# Mutating a minibinder against a polymerase beta nucleotidyltransferase domain

The target is a polymerase beta nucleotidyltransferase domain-containing protein from Thermococcaceae.

Target sequence: MEIEEKIRKALEGHHEIIFAYLHGSFLVTEGFMDIDIAVYVDDSVRDYLEYELSLAVELERMIGKDVDVRVLNDAPPAFRYRAIKGKVILDRDPEVRLNFIERTVWEYLDYEPLERRMREEFLSSIKRV

Starting binder: SRRDFSAEEGREYALSIIRRNLEAQGADDDLDDVELNLSDEELADFVDAFMAMFLAEPGAEFENLLALLKRQLTRNEELKREFMAALRARFA

Structure prediction before any mutation:
Amino acid sequence: MEIEEKIRKALEGHHEIIFAYLHGSFLVTEGFMDIDIAVYVDDSVRDYLEYELSLAVELERMIGKDVDVRVLNDAPPAFRYRAIKGKVILDRDPEVRLNFIERTVWEYLDYEPLERRMREEFLSSIKRV
Amino acid sequence: SRRDFSAEEGREYALSIIRRNLEAQGADDDLDDVELNLSDEELADFVDAFMAMFLAEPGAEFENLLALLKRQLTRNEELKREFMAALRARFA
Repeated sequence: MEIEEKIRKALEGHHEIIFAYLHGSFLVTEGFMDIDIAVYVDDSVRDYLEYELSLAVELERMIGKDVDVRVLNDAPPAFRYRAIKGKVILDRDPEVRLNFIERTVWEYLDYEPLERRMREEFLSSIKRV
Repeated sequence: SRRDFSAEEGREYALSIIRRNLEAQGADDDLDDVELNLSDEELADFVDAFMAMFLAEPGAEFENLLALLKRQLTRNEELKREFMAALRARFA
């Protein structure tokens, strides 16, 4: 896909990016849509918000479409989970990426108390057989 | 070693394994203490079933099974190791 390849080449020039994902509606529909990019960066990046905005502007100029950039390093587990289900478009260090995936999955499986009624109903459905 | 589960097939398989192990323990009433006795092949299938549910929808109809999975992973280091290895292989 021409747009994806333009994004990949732009990101390759950013040596602070260790890996990146393309996610969201761009992956599942055609036509005009927002492009969602998630990046994992090294410690040379000091201000994630400024980095996100600056990179988004750069990419929008190159491809002529709205681009949303999010840094994964401090993102909430729910966002990180959605991002890793997307398409990896840059991966300079597979071990860092795989370790990030492990942490994300473990944190997304966060043990939050289920509502007492829901848990009791689930346990009953398993025990009946 | 990879089995292609739909999310629904994964749910049904995971429930069948849990149900079997509860019966083998003499109808133990505490699901949190169920011990999963899995052959190597069953372990791989169990992990693949949960992976299919995990990847299909974020937190949807699988919350109760995912909570059970995390409980079992916390108590069983070998299961945890195998699940994480499968996760790494899936995303490699």

All structures and binding effects here are computational predictions, not experimental measurements.

## The binder's central loop and nearby helices

Problem: Would you expect the binder mutations L55D+M84F to destabilise the complex?

Solution: No, it is predicted to be stabilised, and this candidate becomes the current lead. In the loop, D55 replaces a backbone hydrogen bond to target K85 with a salt bridge. On helix 4, M84 touches only target W106, whereas F84 also reaches target E102 and V105. Charge pairing and broader packing may both help, though the pose also shifts.

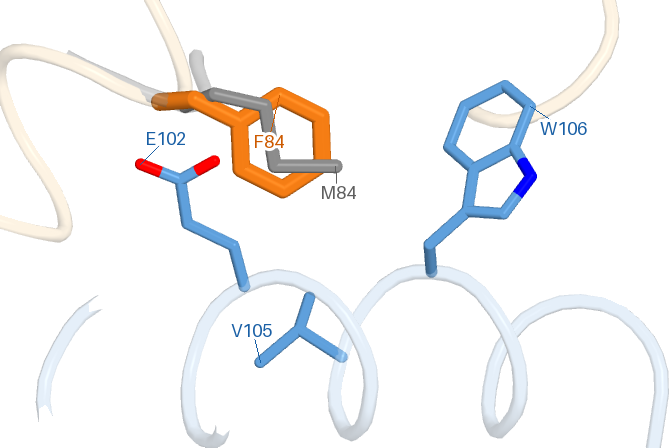
M84F beside target E102, V105 and W106, with the old side chain gray, the new one orange and target residues blue. Throughout, dashed lines are the polar contacts of just the one model drawn; some don't hold up in repeat predictions, and the text doesn't count them.

Problem: Following F54D+E63S, how does binding compare with the current lead?

Solution: It is predicted to be far better, and both mutations are kept. Loop position 54 stops packing against target Y81 and Y108, while helix 3 position 63, previously without a stable partner, grazes target Y111. Binder M51, M53 and D55 gain contacts with target K85 or Y81, so the loop may settle more favorably.

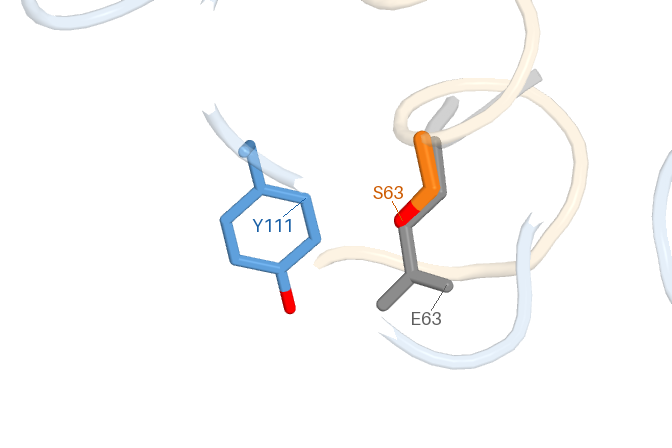
E63S near target Y111, with the old binder overlaid on the new pose.

## Helices 3 and 4

Problem: Where does L69I+L87I land relative to the current lead?

Solution: On par in the predictions, so the lead stays. I69 preserves helix 3's packing against target L109, while I87 on helix 4 only brushes target I101 and V105, which leucine packs against. These similarly sized hydrocarbons appear tolerated.

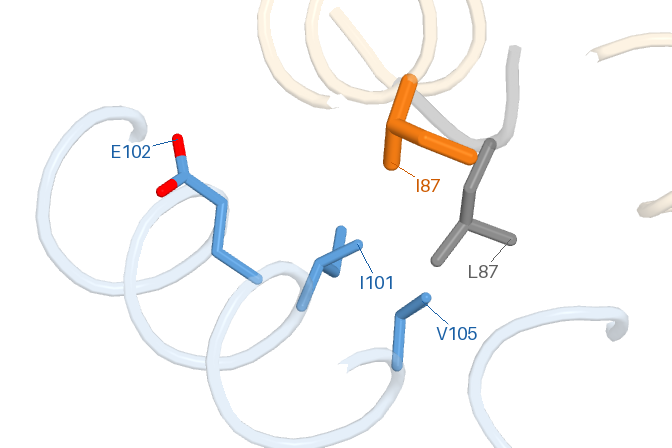
L87I beside target I101, E102 and V105.

Problem: In which direction does A67N+K70I push binding?

Solution: Downward, by prediction. On helix 3, N67 loses alanine's contact with target E115. I70 retains target L109 but gives up lysine's packing against target W106 and salt bridge to target D110. An uncharged side chain cannot form that bridge, which may contribute.

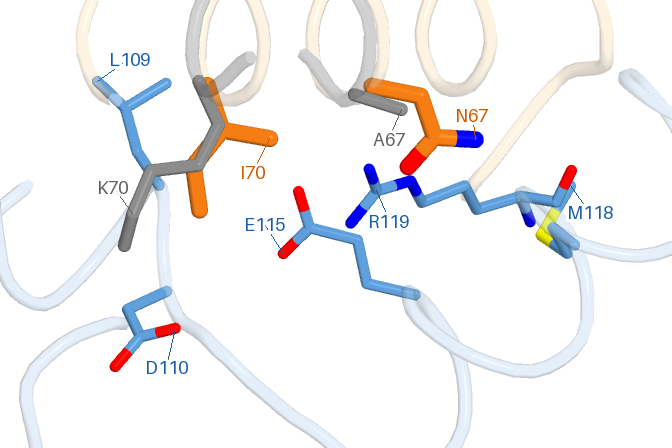
K70I and A67N near target L109, D110 and E115, with the old binder overlaid on the new pose.

Problem: Does E61A+L87F leave affinity intact?

Solution: No, predicted affinity drops sharply. Shortening helix 3 position 61 leaves only a glancing contact with target F122. F87 keeps target V105 but loses target I101, and binder D55 loses its salt bridge. The ring may fit poorly where isoleucine is tolerated, but E61A could share responsibility.

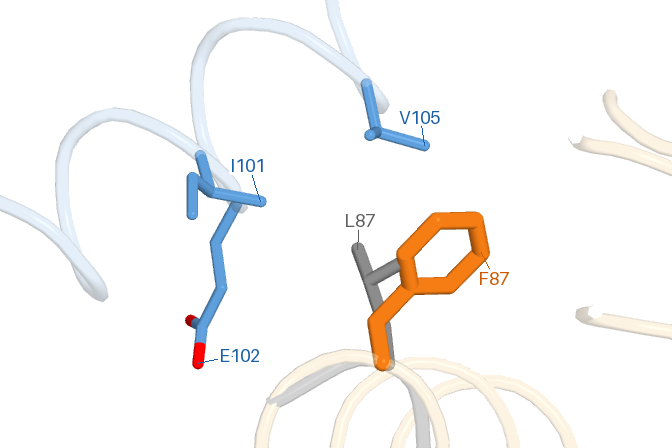
L87F beside target I101, E102 and V105.

## The loop after helix 1

Problem: What happens to binding when the binder carries D29S+D30N?

Solution: It is predicted to stay level, and the lead is unchanged. S29 forfeits a salt bridge to target K127, suggesting that this pairing adds little. Position 30 has no lasting contact either way.

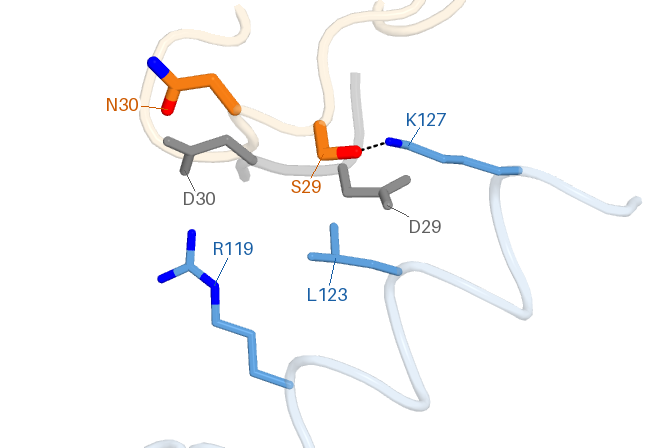
D29S and D30N near target R119, L123 and K127.

## The end of helix 4

Problem: Would you expect A60I+R88H to destabilise the complex?

Solution: Yes, substantially, according to the prediction. R88 forms salt bridges with target E95 and E102, hydrogen-bonds to target N99 and packs against target L98. Shorter, mostly neutral histidine keeps only the L98 contact and a hydrogen bond to E102. That loss is the likelier cause, since helix 3 position 60 still touches target M118.

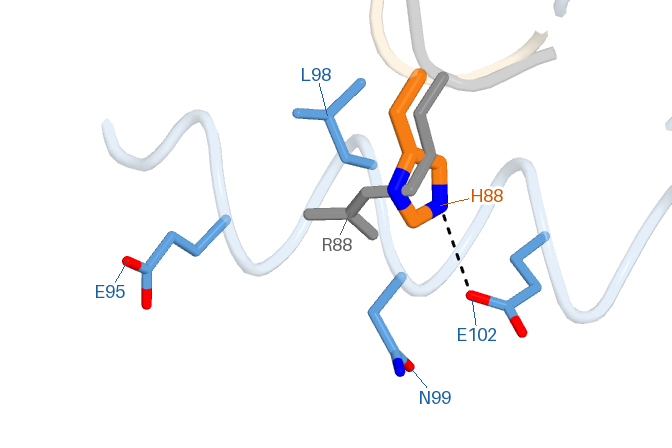
R88H among target E95, L98, N99 and E102.

Problem: Following A60S+F91D, how does binding compare with the current lead?

Solution: It is predicted to be worse. S60 loses target M118, and binder M51 loses its hold on target K85. D91 retains phenylalanine's backbone hydrogen bond to target R97 and contact with target I101, but a charge may suit this hydrophobic neighbor poorly.

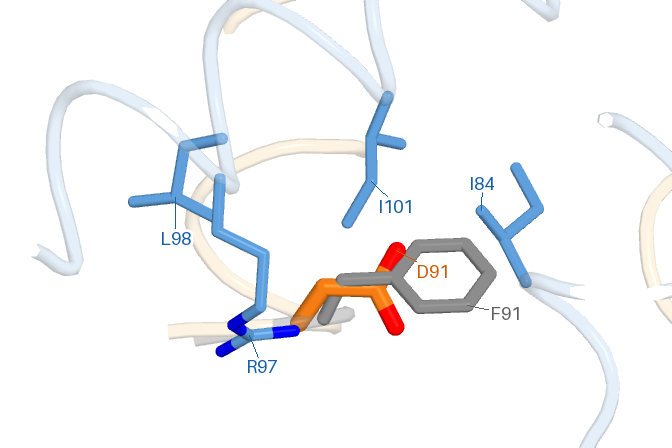
F91D near target I84, R97, L98 and I101.

Problem: Where does A60E+R88N land relative to the current lead?

Solution: Far below it in predicted binding. E60 loses target M118, N88 retains only target L98, and the pose shifts. Both replacements of R88 remove its salt bridges, suggesting that its reach and charge matter, although position 60 changes each time too.

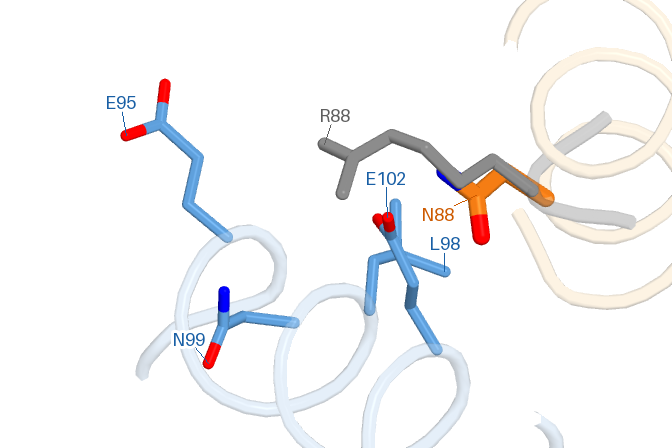
R88N among target E95, L98, N99 and E102.

Problem: In which direction does F84R+F91K push binding?

Solution: Steeply downward, by prediction. The original rings cover target E102, V105, W106 and I101. The candidate cannot be placed reliably, so its contacts are unknown, but two positive charges plausibly suit this largely hydrophobic surface badly.

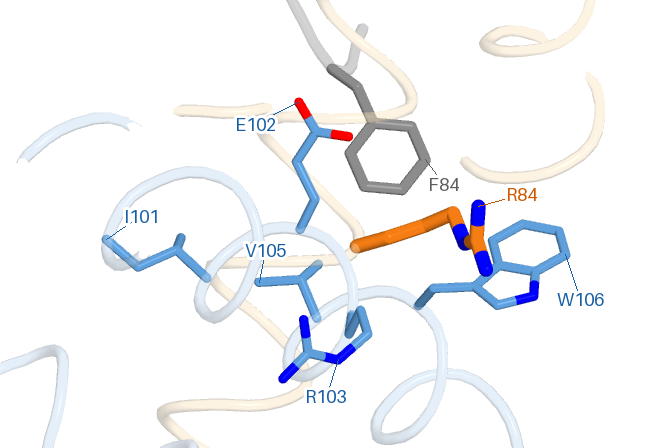
F84R near target E102, V105 and W106, with the candidate overlaid on the earlier pose.

## Helix 3 and its neighbors

Problem: Does R19W+F62Y leave affinity intact?

Solution: Yes, predicted affinity holds, and the lead stays. On helix 1, W19 loses arginine's faint contact with target I126. On helix 3, Y62 keeps the packing against target Y108 and adds a hydrogen bond to it, while binder D55 loses its salt bridge. No net gain emerges.

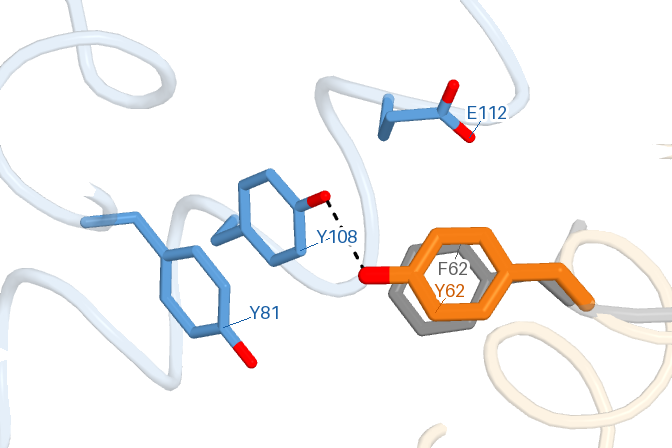
F62Y near target Y81, Y108 and E112.

Problem: What happens to binding when the binder carries K70R+F91I?

Solution: It is predicted to deteriorate greatly. R70 still contacts target W106, L109 and D110, with a hydrogen bond to the W106 backbone but no salt bridge. I91 touches target L98 and I101 but loses the bond to target R97. Preserving charge and hydrophobicity seems insufficient, though neither mutation is isolated.

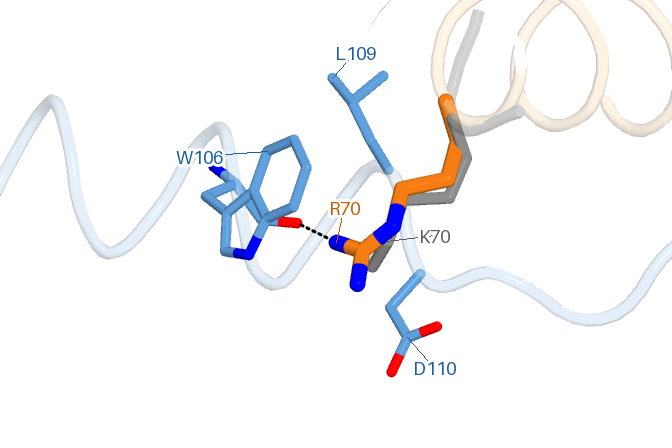
K70R beside target W106, L109 and D110.

Problem: Would you expect L65H+F91Y to destabilise the complex?

Solution: Yes, it is likely destabilised in the model. Helix 3 position 65 has no stable target contact before or after, and Y91 keeps phenylalanine's partners, target R97 and I101. The local contacts do not explain the decline, but the pose shifts and binder D55 loses target Y81 and K85.

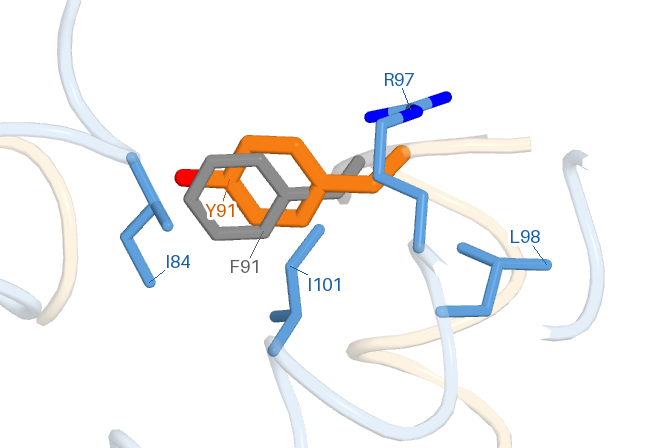
F91Y near target I84, R97, L98 and I101.

Problem: Following M51L+D55S, how does binding compare with the current lead?

Solution: It is predicted to be comparable, so neither mutation is kept. On helix 2, L51 stops packing against target K85 but retains the backbone bond to it and contact with target Y81. S55 keeps a hydrogen bond to target Y108 while losing Y81 and the K85 salt bridge, which therefore looks dispensable.

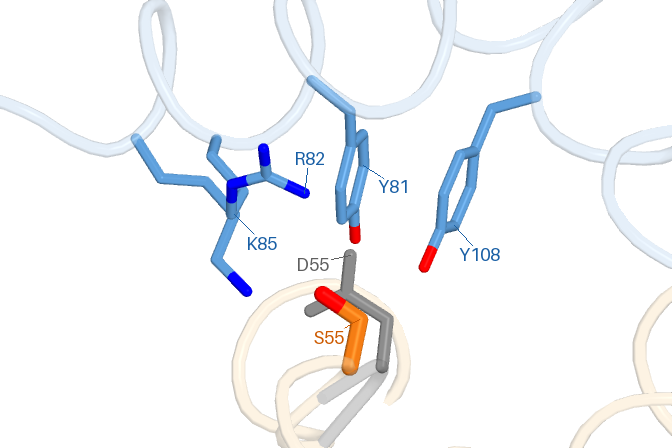
D55S near target Y81, K85 and Y108.

Problem: Where does P58T+S63D+L66A land relative to the current lead?

Solution: Above it in predicted binding, making this the new lead. D63 trades serine's light touch on target Y111 for packing against target P113 and a salt bridge to target R116. T58 in the loop loses target Y111, and A66 on helix 3 sheds target Y108 and Y111 while keeping target L109. The smaller side chain may help the new charge pair form, but individual contributions are unresolved.

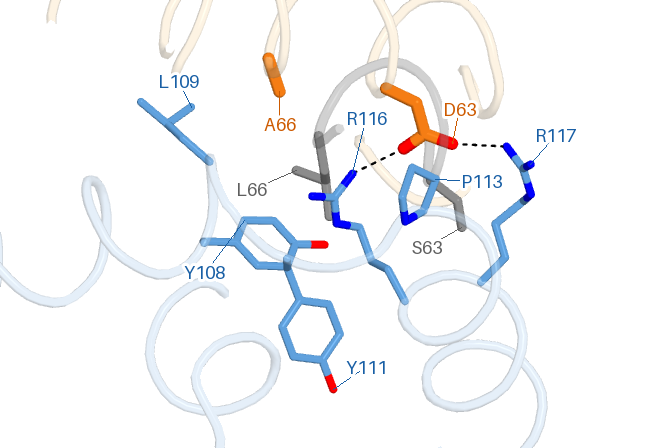
L66A and S63D near target Y108, L109, Y111, P113 and R116.

## Helix 2 and the N-terminal region

Problem: In which direction does A7P+F50Y+L87I push binding?

Solution: Neither way, by prediction, and the lead stands. Helix 1 position 7 makes no lasting target contact. On helix 2, Y50 exchanges packing against target L109 for light contact with it and target Y81. I87 keeps target V105 but loses target I101, and again seems tolerated.

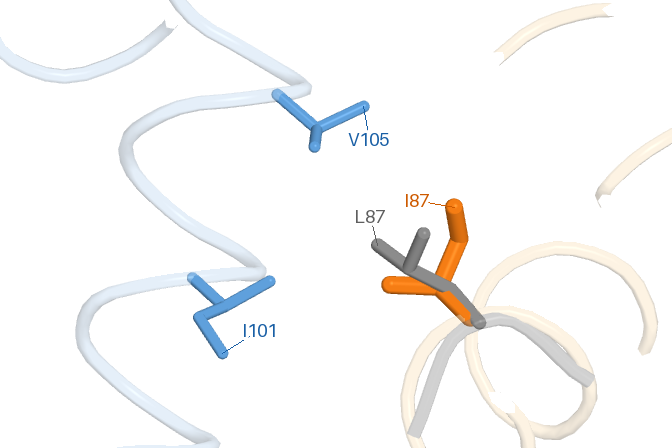
L87I beside target I101 and V105, with the old binder overlaid on the new pose.

Problem: Does D4N+F50Y leave affinity intact?

Solution: Yes, predicted affinity is intact, and the lead is retained. Loop position 4 has no stable target partner in either form. Y50 again only skims target Y81 and L109, and binder K70 loses its hydrogen bond to the target W106 backbone. The added hydroxyl offers no apparent advantage.

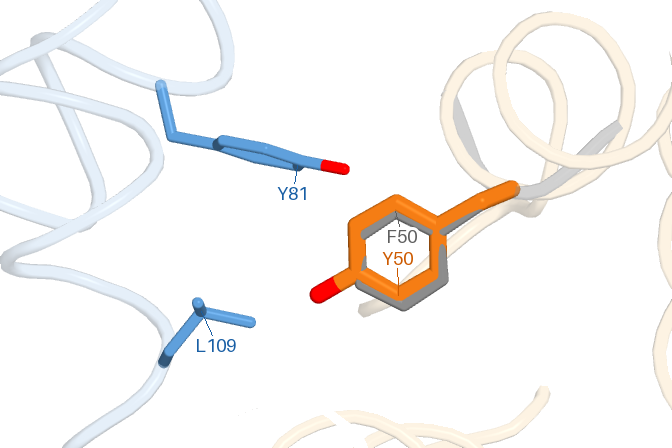
F50Y near target Y81 and L109, with the old binder overlaid on the new pose.

## What the target wants

The best design carries F54D+L55D+P58T+E63D+L66A+M84F. It is predicted to bind far better than the start, with a confidently modelled interface.

Final binder: SRRDFSAEEGREYALSIIRRNLEAQGADDDLDDVELNLSDEELADFVDAFMAMDDAETGAEFDNLAALLKRQLTRNEELKREFFAALRARFA

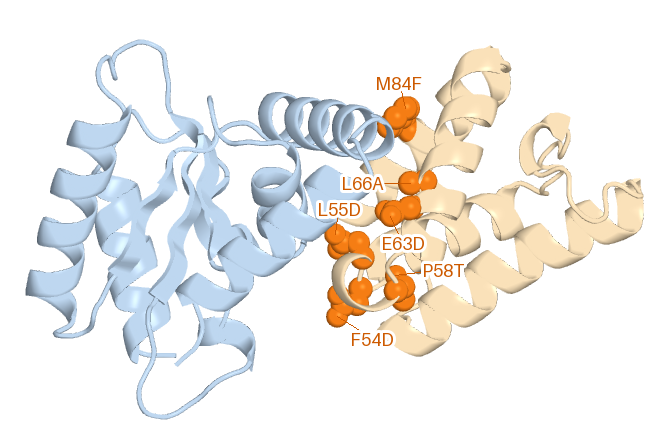
The final complex, with the target pale blue, the binder pale orange and side chains that differ from the start as orange spheres.

The predictions favor hydrophobic coverage of target I101, V105, W106 and L109. Binder F84, L87 and F91 supply it from helix 4, supported by F50, A66, L69 and L73. Binder M51 and D55 meet target Y81, while F62 and D55 meet target Y108.

Around this surface, they favor binder R88 for target E95 and E102, D63 for target R116, and K70 lying along target W106, L109 and D110. Backbone hydrogen bonds from binder M51 and M53 to target K85 secure the central loop.

The binder tolerates isoleucine at 69 and 87, tyrosine at 50 and 62, serine at 55, and the tested changes at 29 and 30. The predictions argue against shortening R88, placing charges at 84 or 91, putting a ring at 87, or replacing A60, K70 or F91. Each warning comes from combined mutations, so blame on any single position remains an inference.